The target is an EthD domain-containing protein: MGYRALMVKLISLLKRKPGTTHEEFLAYWRDIHGPLIAGSSAARYVSRYEQHPTAWPAPGSRQPEPEYDGVTIQWFESTEAFYGHMSESDFGDMIADTEKFLDTTHIVWTLTDDPAIVIAK

The starting binder was this nanobody, numbered sequentially along its chain: QVQLVETGGGLVQPGGSLRLSCTASGYTDDDLFMNWVRQAPGKGLEWLSGILIIGGNAYYVDSVKGRFTISRDNAKNTLYLQMNSLQPDDTAVYFCARGLGPFPSRNYQYWGQGTQVTVSS

Predicted structure:
């Protein structure tokens, strides 16, 4: 008799700040923003946090640049944990840090429930 | 259906103040943030401020910190934006919006019609 705990994921699509390069975005995201998140009080609500760089055209390619530079996936054990994350006093510091390397008018957030597994090998 | 109605815009001289109101009617169970967003003539959307529906934590873009204050009255289901020290660059249509997070997003689910703020001598 199966039962599944409800777990929610915040999916964030990220675009680099105008006037910066994809490489500058990756460096700041990995080396500054990621550690800031991991060291925050708000991170106690996050059970898993992943940074997924967008597959990028090789230098010199004529292929169009992808619209987004990366995707963040954050796992919360519940919607209440997600609210707790955003209610921490240092959540505002994390928002403020996004303004240093992201185009915040292009951030897309979506919250997802447990996945349906269509293929498992 | 949720409907959002902004009021309080108008013409004001540089250095002046305005208080915007946004009254929500209708029902939703998935909104987390109420936000103020503006659009200056010929420009894109700019997120200014947001407040958590639960707990009331408020967040601001750097350019308005110290000048603008977001607040709400839960009993009236009304969001406010107190705008002080207004300058000509603050001229825009001001919208309230509700959605998942504090960023302008293609996924804001509910928008008002906007109220015009004009700062001119």
């Amino acid at each position: 008799m199966g039962y599944r705990a409800l777990m929610v994921k915040l999916i964030s699509l990220l675009k680099r700040k105008p006037g910066t390069t994809h490489e500058e975005f990756l460096a700041y995201w990995r080396d500054i923003h990621g550690p800031l998140i991991a060291g925050s009080s708000a991170a106690r609500y996050v059970s898993r946090y992943e940074q997924h760089p967008t597959a990028w055209p090789a230098p010199g390619s004529r292929q169009p640049e992808p619209e987004y530079d990366g995707v963040t996936i954050q796992w919360f054990e519940s919607t209440e944990a997600f609210y707790g994350h955003m209610s921490e006093s240092d959540f505002g510091d994390m928002i403020a840090d996004t303004e240093k390397f992201l185009d915040t008018t292009h951030i897309v957030w979506t919250l997802t429930d447990d996945p349906a597994i269509v293929i498992a090998k | 259906q949720v409907q959002l109605v902004e009021t309080g815009g108008g013409l004001v001289q540089p250095g002046g103040s305005l208080r915007l109101s946004c009254t929500a009617s209708g029902y939703t169970d998935d909104d987390l943030f109420m936000n103020w967003v503006r659009q200056a003539p010929g420009k894109g959307l700019e997120w200014l401020s947001g407040i958590l529906i639960i707990g009331g934590n408020a967040y601001y873009v750097d350019s308005v910190k110290g000048r603008f204050t977001i607040s709400r009255d839960n009993a009236k289901n009304t969001l406010y934006l107190q705008m002080n020290s207004l300058q000509p660059d603050d001229t825009a249509v001001y919208f309230c919006a509700r959605g998942l997070g504090p960023f302008p997003s293609r996924n804001y689910q509910y928008w008002g019609q906007g109220t015009q703020v004009t700062v001119s001598s």

All structures and binding outcomes here were predicted by computation, and none was measured.

## Round 1: Two CDR3 positions

The first swaps were P104->I + R106->H. The binder's P104 rested against target T105, while its R106 made a salt bridge with target E67 and a hydrogen bond to Y68. The mutant was predicted to bind more avidly than the starting design and became the parent, the design to beat.

I104 kept the T105 contact and made a backbone-to-backbone hydrogen bond with target T104. The histidine bonded likewise with target I107 and leaned on target H106, and binder F103 gained target T98. The backbone pairing probably outweighed the lost salt bridge.

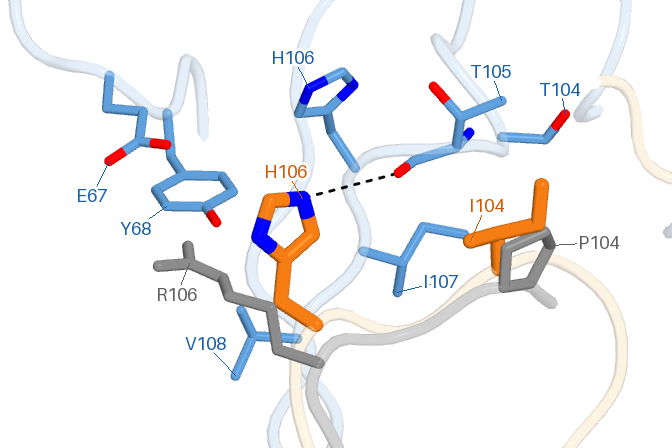
P104->I + R106->H, with old side chains gray, new ones orange, and target residues, including E67, T104 and I107, blue. Dashes in these pictures mark polar contacts in a single prediction; the discussion ignores those that don't recur across predictions.

## Round 2: Positions 102 and 103

P102->I + F103->V replaced a proline touching target I95 and W109, and a phenylalanine touching both plus T98, E99, T104 and I107. The computed effect on binding was strongly unfavorable, so the parent stayed.

No reliable binding pose emerged. Valine may have been too small for that broad patch, or the loop may have needed proline's rigidity.

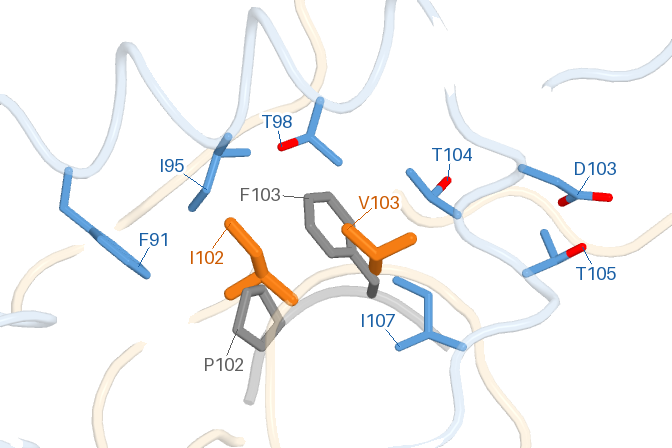
P102->I + F103->V overlaid on the parent's pose, near target I95, T98 and I107.

## Round 3: Glycine and tyrosine

In S105->G + H106->Y, the serine had only grazed target I107 and W109, while the histidine held target H106 and I107. With these swaps present, the binder's hold was expected to loosen, and they were dropped.

G105 still brushed target I107, but Y106 found no lasting contact, and binder N107 lost its hydrogen bond to the target's W109 backbone. The loop had probably slipped out of alignment.

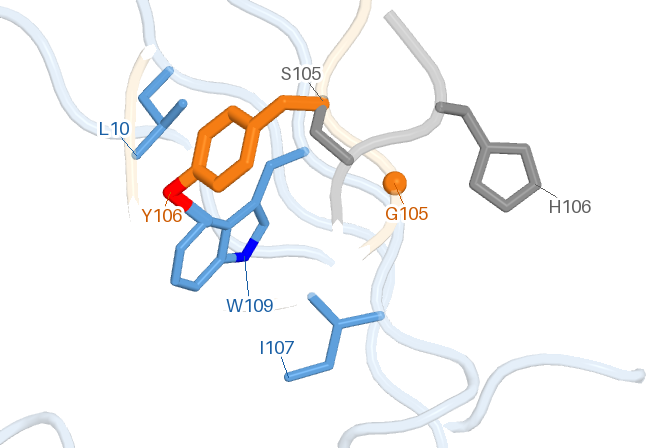
S105->G + H106->Y near target L10, I107 and W109, with the parent overlaid on the new pose.

## Round 4: Positions 106 and 108

H106->R + Y108->N restored arginine opposite target H106 and I107 and replaced a tyrosine that skimmed target W109. This mutant was predicted to bind more tightly and became the parent.

R106 kept the backbone bond with target I107, hydrogen-bonded to target H106 and reached V108. Binder N108 bonded to the backbone of target W109. These additions plausibly more than covered binder F103's lost contact with W109.

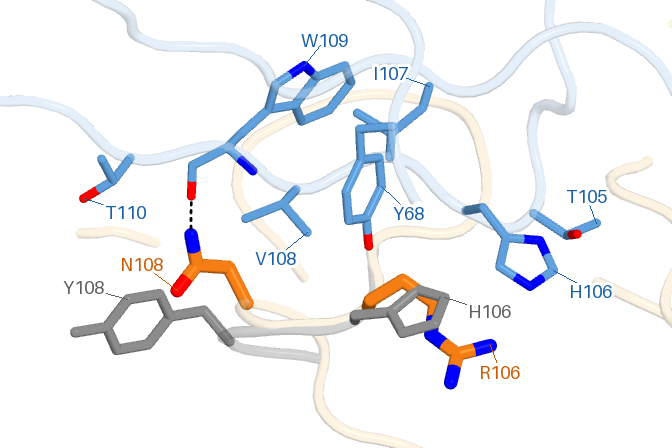
H106->R + Y108->N beside target H106, I107, V108 and W109.

## Round 5: Lysine and threonine

L100->K + R106->T changed a leucine lying against target W109 and the arginine spanning target H106 to V108. The predicted binding call was heavily unfavorable, and neither swap was kept.

The binder could not be placed with confidence. Putting a charge at a hydrophobic contact may have hurt, as may losing arginine's reach.

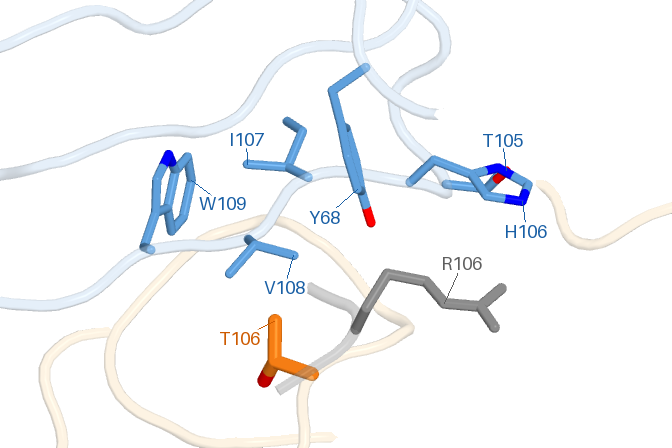
R106->T overlaid on the parent's pose, near target H106, I107 and V108.

## Round 6: Positions 103 and 107

F103->R + N107->W altered the ring covering the target patch around I95 and I107, and an asparagine that touched target V108 and bonded to W109's backbone. With both present, the modelled grip loosened sharply, so the parent stood.

There was no dependable pose to inspect. Arginine probably suited the partly hydrophobic patch poorly, and tryptophan may have crowded the target strand.

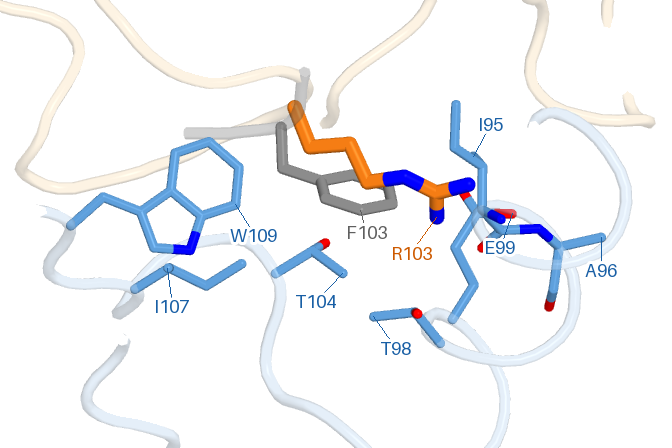
F103->R overlaid on the parent's pose, among target I95, T98, E99 and I107.

## Round 7: CDR1 and CDR2

Next came D29->F + N57->S. In CDR1, D29 had no steady target partner; in CDR2, N57 hydrogen-bonded to the backbone of target S87. The mutant was expected to bind more avidly and took over as parent.

F29 had no steady partner either, and S57 merely brushed target M86 and S87. The contacts do not explain this gain.

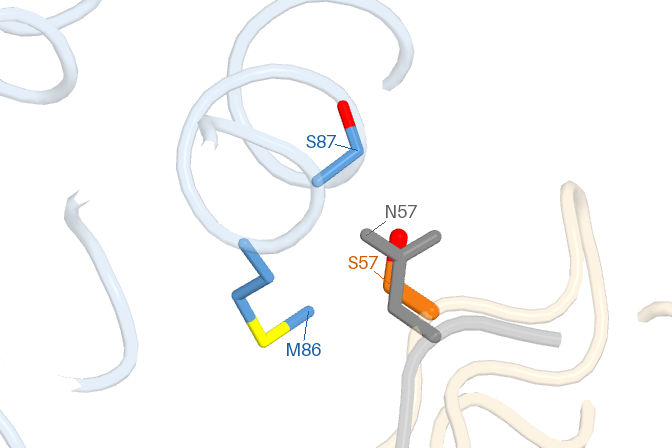
N57->S beside target M86 and S87.

## Round 8: Tryptophan and methionine

F103->W + N107->M revisited the ring on the target's I95 patch and the asparagine bonded to target W109. The computed verdict on binding was strongly unfavorable, and the pair was discarded.

No convincing pose formed. Tryptophan may have been too bulky, and methionine lacks asparagine's hydrogen-bonding amide.

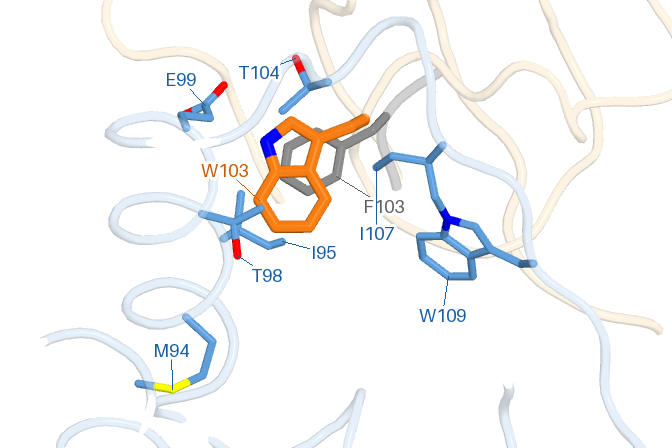
F103->W overlaid on the parent's pose, near target I95, T98 and I107.

## Round 9: Positions 57 and 104

S57->N + I104->V changed the serine grazing target M86 and S87 and the isoleucine engaging target T104 and T105. With these in place, the hold was predicted to weaken, so the parent remained.

N57 regained its bond to target S87 and V104 kept isoleucine's contacts, but binder R106 lost target V108. That loss may have mattered, though round 7 also favored the design with serine at 57.

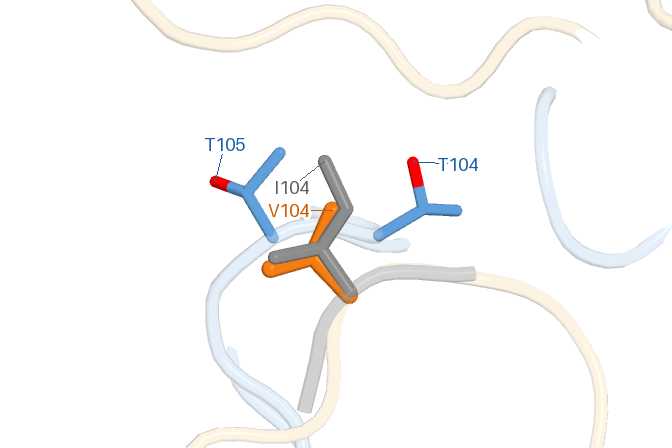
I104->V beside target T104 and T105.

## Round 10: Phenylalanine and valine

L52->F + R106->V replaced a CDR2 leucine nestled against target M86 and S87, and the arginine along target H106 to V108, which now also formed a salt bridge with E67. The mutant was predicted to bind far less avidly and was set aside.

Its placement was uncertain. Valine could hardly replace arginine's long polar reach, and phenylalanine may have crowded the target helix.

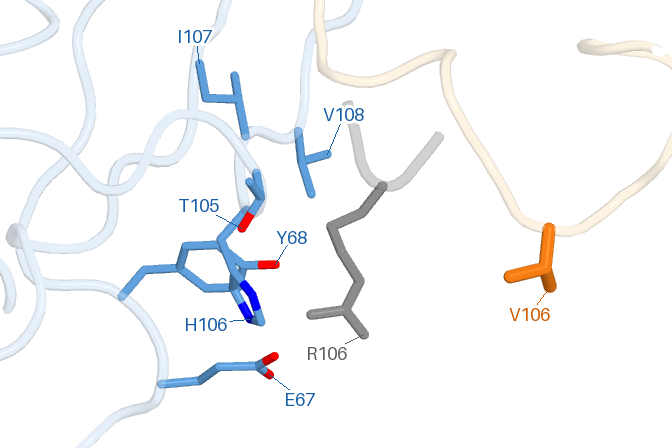
R106->V overlaid on the parent's pose, near target E67, H106 and V108.

## Round 11: Two aromatic residues

Y59->T + F103->E removed two rings flanking target I95. The binder's Y59 had also touched target F91 and G92 and bonded to M86's backbone. The modelled effect on binding was very unfavorable, leaving the parent in place.

No trustworthy pose was found. Both swaps likely sacrificed packing, and glutamate may have been repelled by target E99.

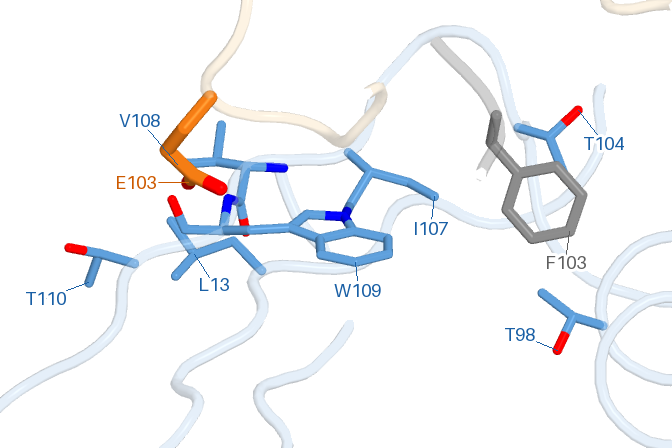
F103->E overlaid on the parent's pose, near target T98, T104 and I107.

## Round 12: A pair of tyrosines

In G101->Y + P102->Y, the glycine had lightly touched target M86 and W109, and the proline sat against target F91, I95 and W109. With both tyrosines present, the grip was expected to slacken greatly, and they were not kept.

The pose was unresolved. Two large rings probably did not fit a turn shaped by glycine and proline.

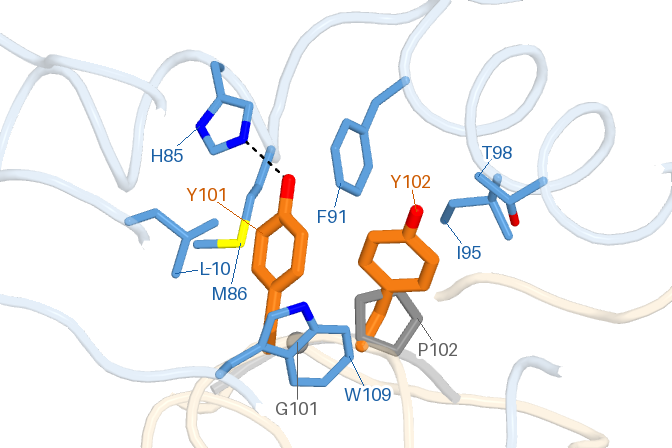
G101->Y + P102->Y near target M86, F91, I95 and W109.

## Round 13: Positions 52 and 57

L52->F + S57->G changed two residues facing target M86 and S87, the leucine closely and the serine faintly. The mutant was predicted to bind much more weakly than the parent and was dropped.

It gave no reliable pose. The swap shared with round 10 casts suspicion on phenylalanine's bulk, although it was never tested alone.

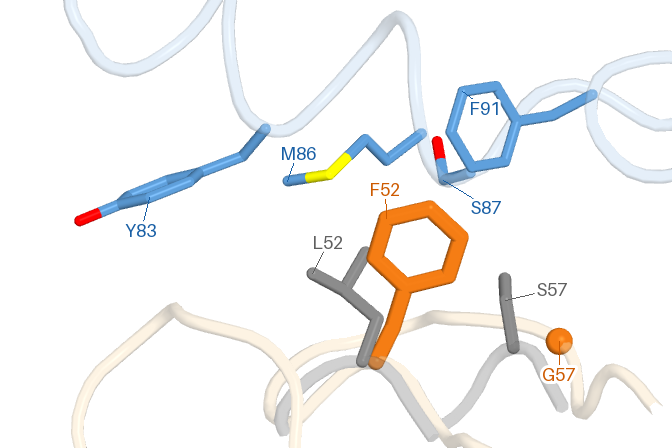
L52->F + S57->G overlaid on the parent's pose, near target M86 and S87.

## Round 14: A pair of leucines

P102->L + I104->L replaced the proline against target F91, I95 and W109 and the isoleucine at target T104 and T105. The computed binding call was sharply unfavorable, and the parent carried on.

Again the binder had no clear placement. Leucine is hydrophobic too, so loop shape was the likelier problem.

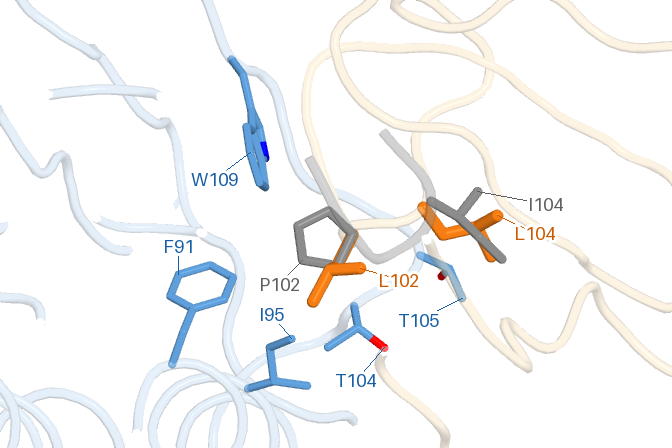
P102->L + I104->L overlaid on the parent's pose, near target F91, I95 and T105.

## Round 15: Positions 52 and 59

L52->V + Y59->F shortened the leucine on target M86 and S87 and removed the hydroxyl from the tyrosine bonded to M86's backbone. With both present, the predicted hold loosened greatly, so neither stayed.

V52 touched only target M86. F59 kept target F91, G92 and I95 but lost the hydrogen bond. Either small deletion could have undermined CDR2's fit.

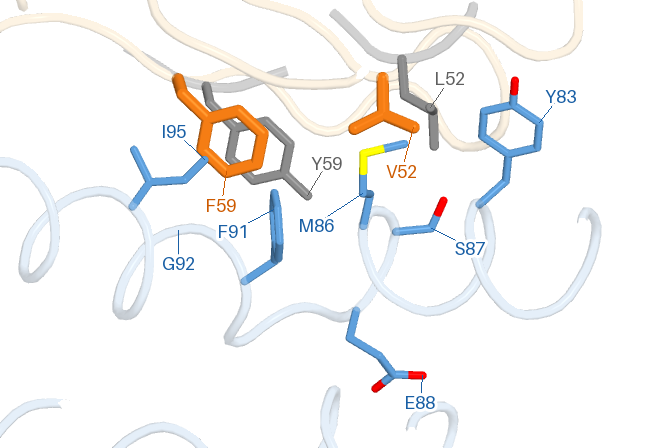
L52->V + Y59->F beside target M86, S87, F91 and I95.

## Round 16: Asparagine and methionine

S57->N + G101->M changed two residues in glancing contact with the target, serine at M86 and S87 and glycine at M86 and W109. The mutant was expected to bind far less avidly and was rejected.

N57 bonded to target S87 again, and M101 reached target L10, F82, M86 and W109. Binder R106 gained packing against target I107, but P102 lost W109. Methionine may have displaced the neighboring proline, though N57 could share the blame.

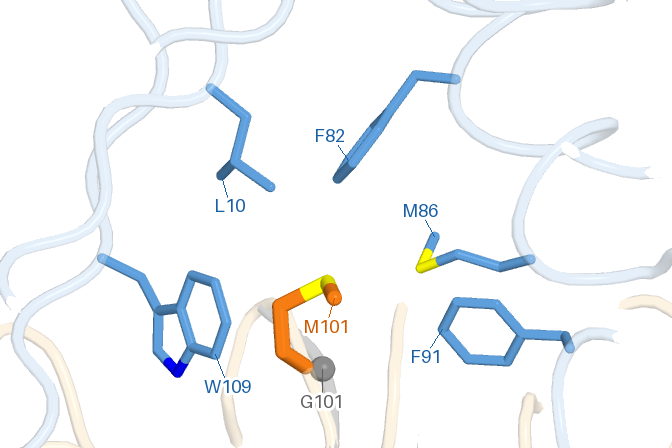
G101->M among target L10, F82, M86 and W109.

## Round 17: Positions 33 and 104

F33->W + I104->V enlarged a CDR1 ring resting on target M86 and trimmed the isoleucine at target T104 and T105. The predicted effect on binding was strongly unfavorable, and the parent was retained.

W33 added target F91 and I95, and V104 kept the existing contacts. However, binder W47 lost I95 and binder P102 lost F91, suggesting that the larger ring competed with its neighbors.

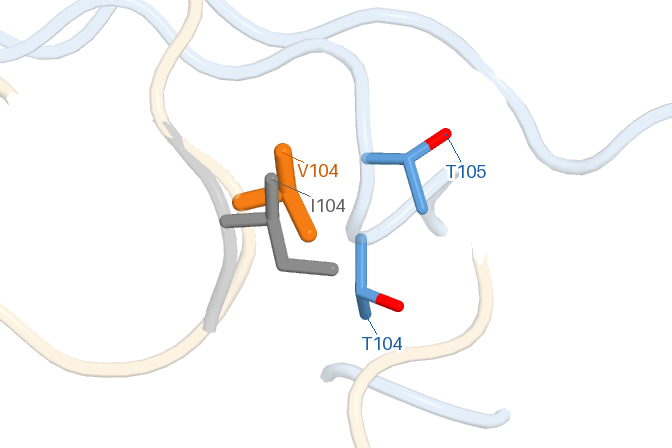
I104->V next to target T104 and T105.

## What this target wants

The best design came from round 7, carrying D29->F + N57->S + P104->I + Y108->N, with R106 restored. It was predicted to bind far better than the start, with moderate confidence in its interface.

Its sequence: QVQLVETGGGLVQPGGSLRLSCTASGYTFDDLFMNWVRQAPGKGLEWLSGILIIGGSAYYVDSVKGRFTISRDNAKNTLYLQMNSLQPDDTAVYFCARGLGPFISRNNQYWGQGTQVTVSS

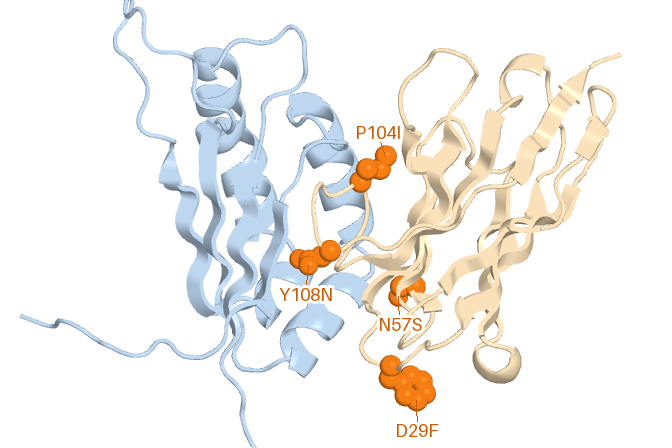
The final complex, with the target pale blue, the binder pale orange and side chains changed from the start as orange spheres.

The predictions favor a CDR3 that hydrogen-bonds along the target's backbone from T104 to W109. On the binder, that meant isoleucine at 104, a long, positive arginine at 106 and asparagines at 107 and 108.

They also favor closely fitted hydrophobic side chains: binder L100 on target W109, P102 and F103 around target I95, and L32, F33, L52 and I54 along the target's F82 to S87 helix. Binder Y59 supplied both a ring and a hydrogen bond, while small residues were preferred at 57 and 101.

Because swaps came in pairs, individual preferences remain inferences. Still, the predictions argue against new charges at binder positions 100 and 103, replacing P102, resizing L52 or F103, and adding bulk at 33 or 101, even when it brings new contacts.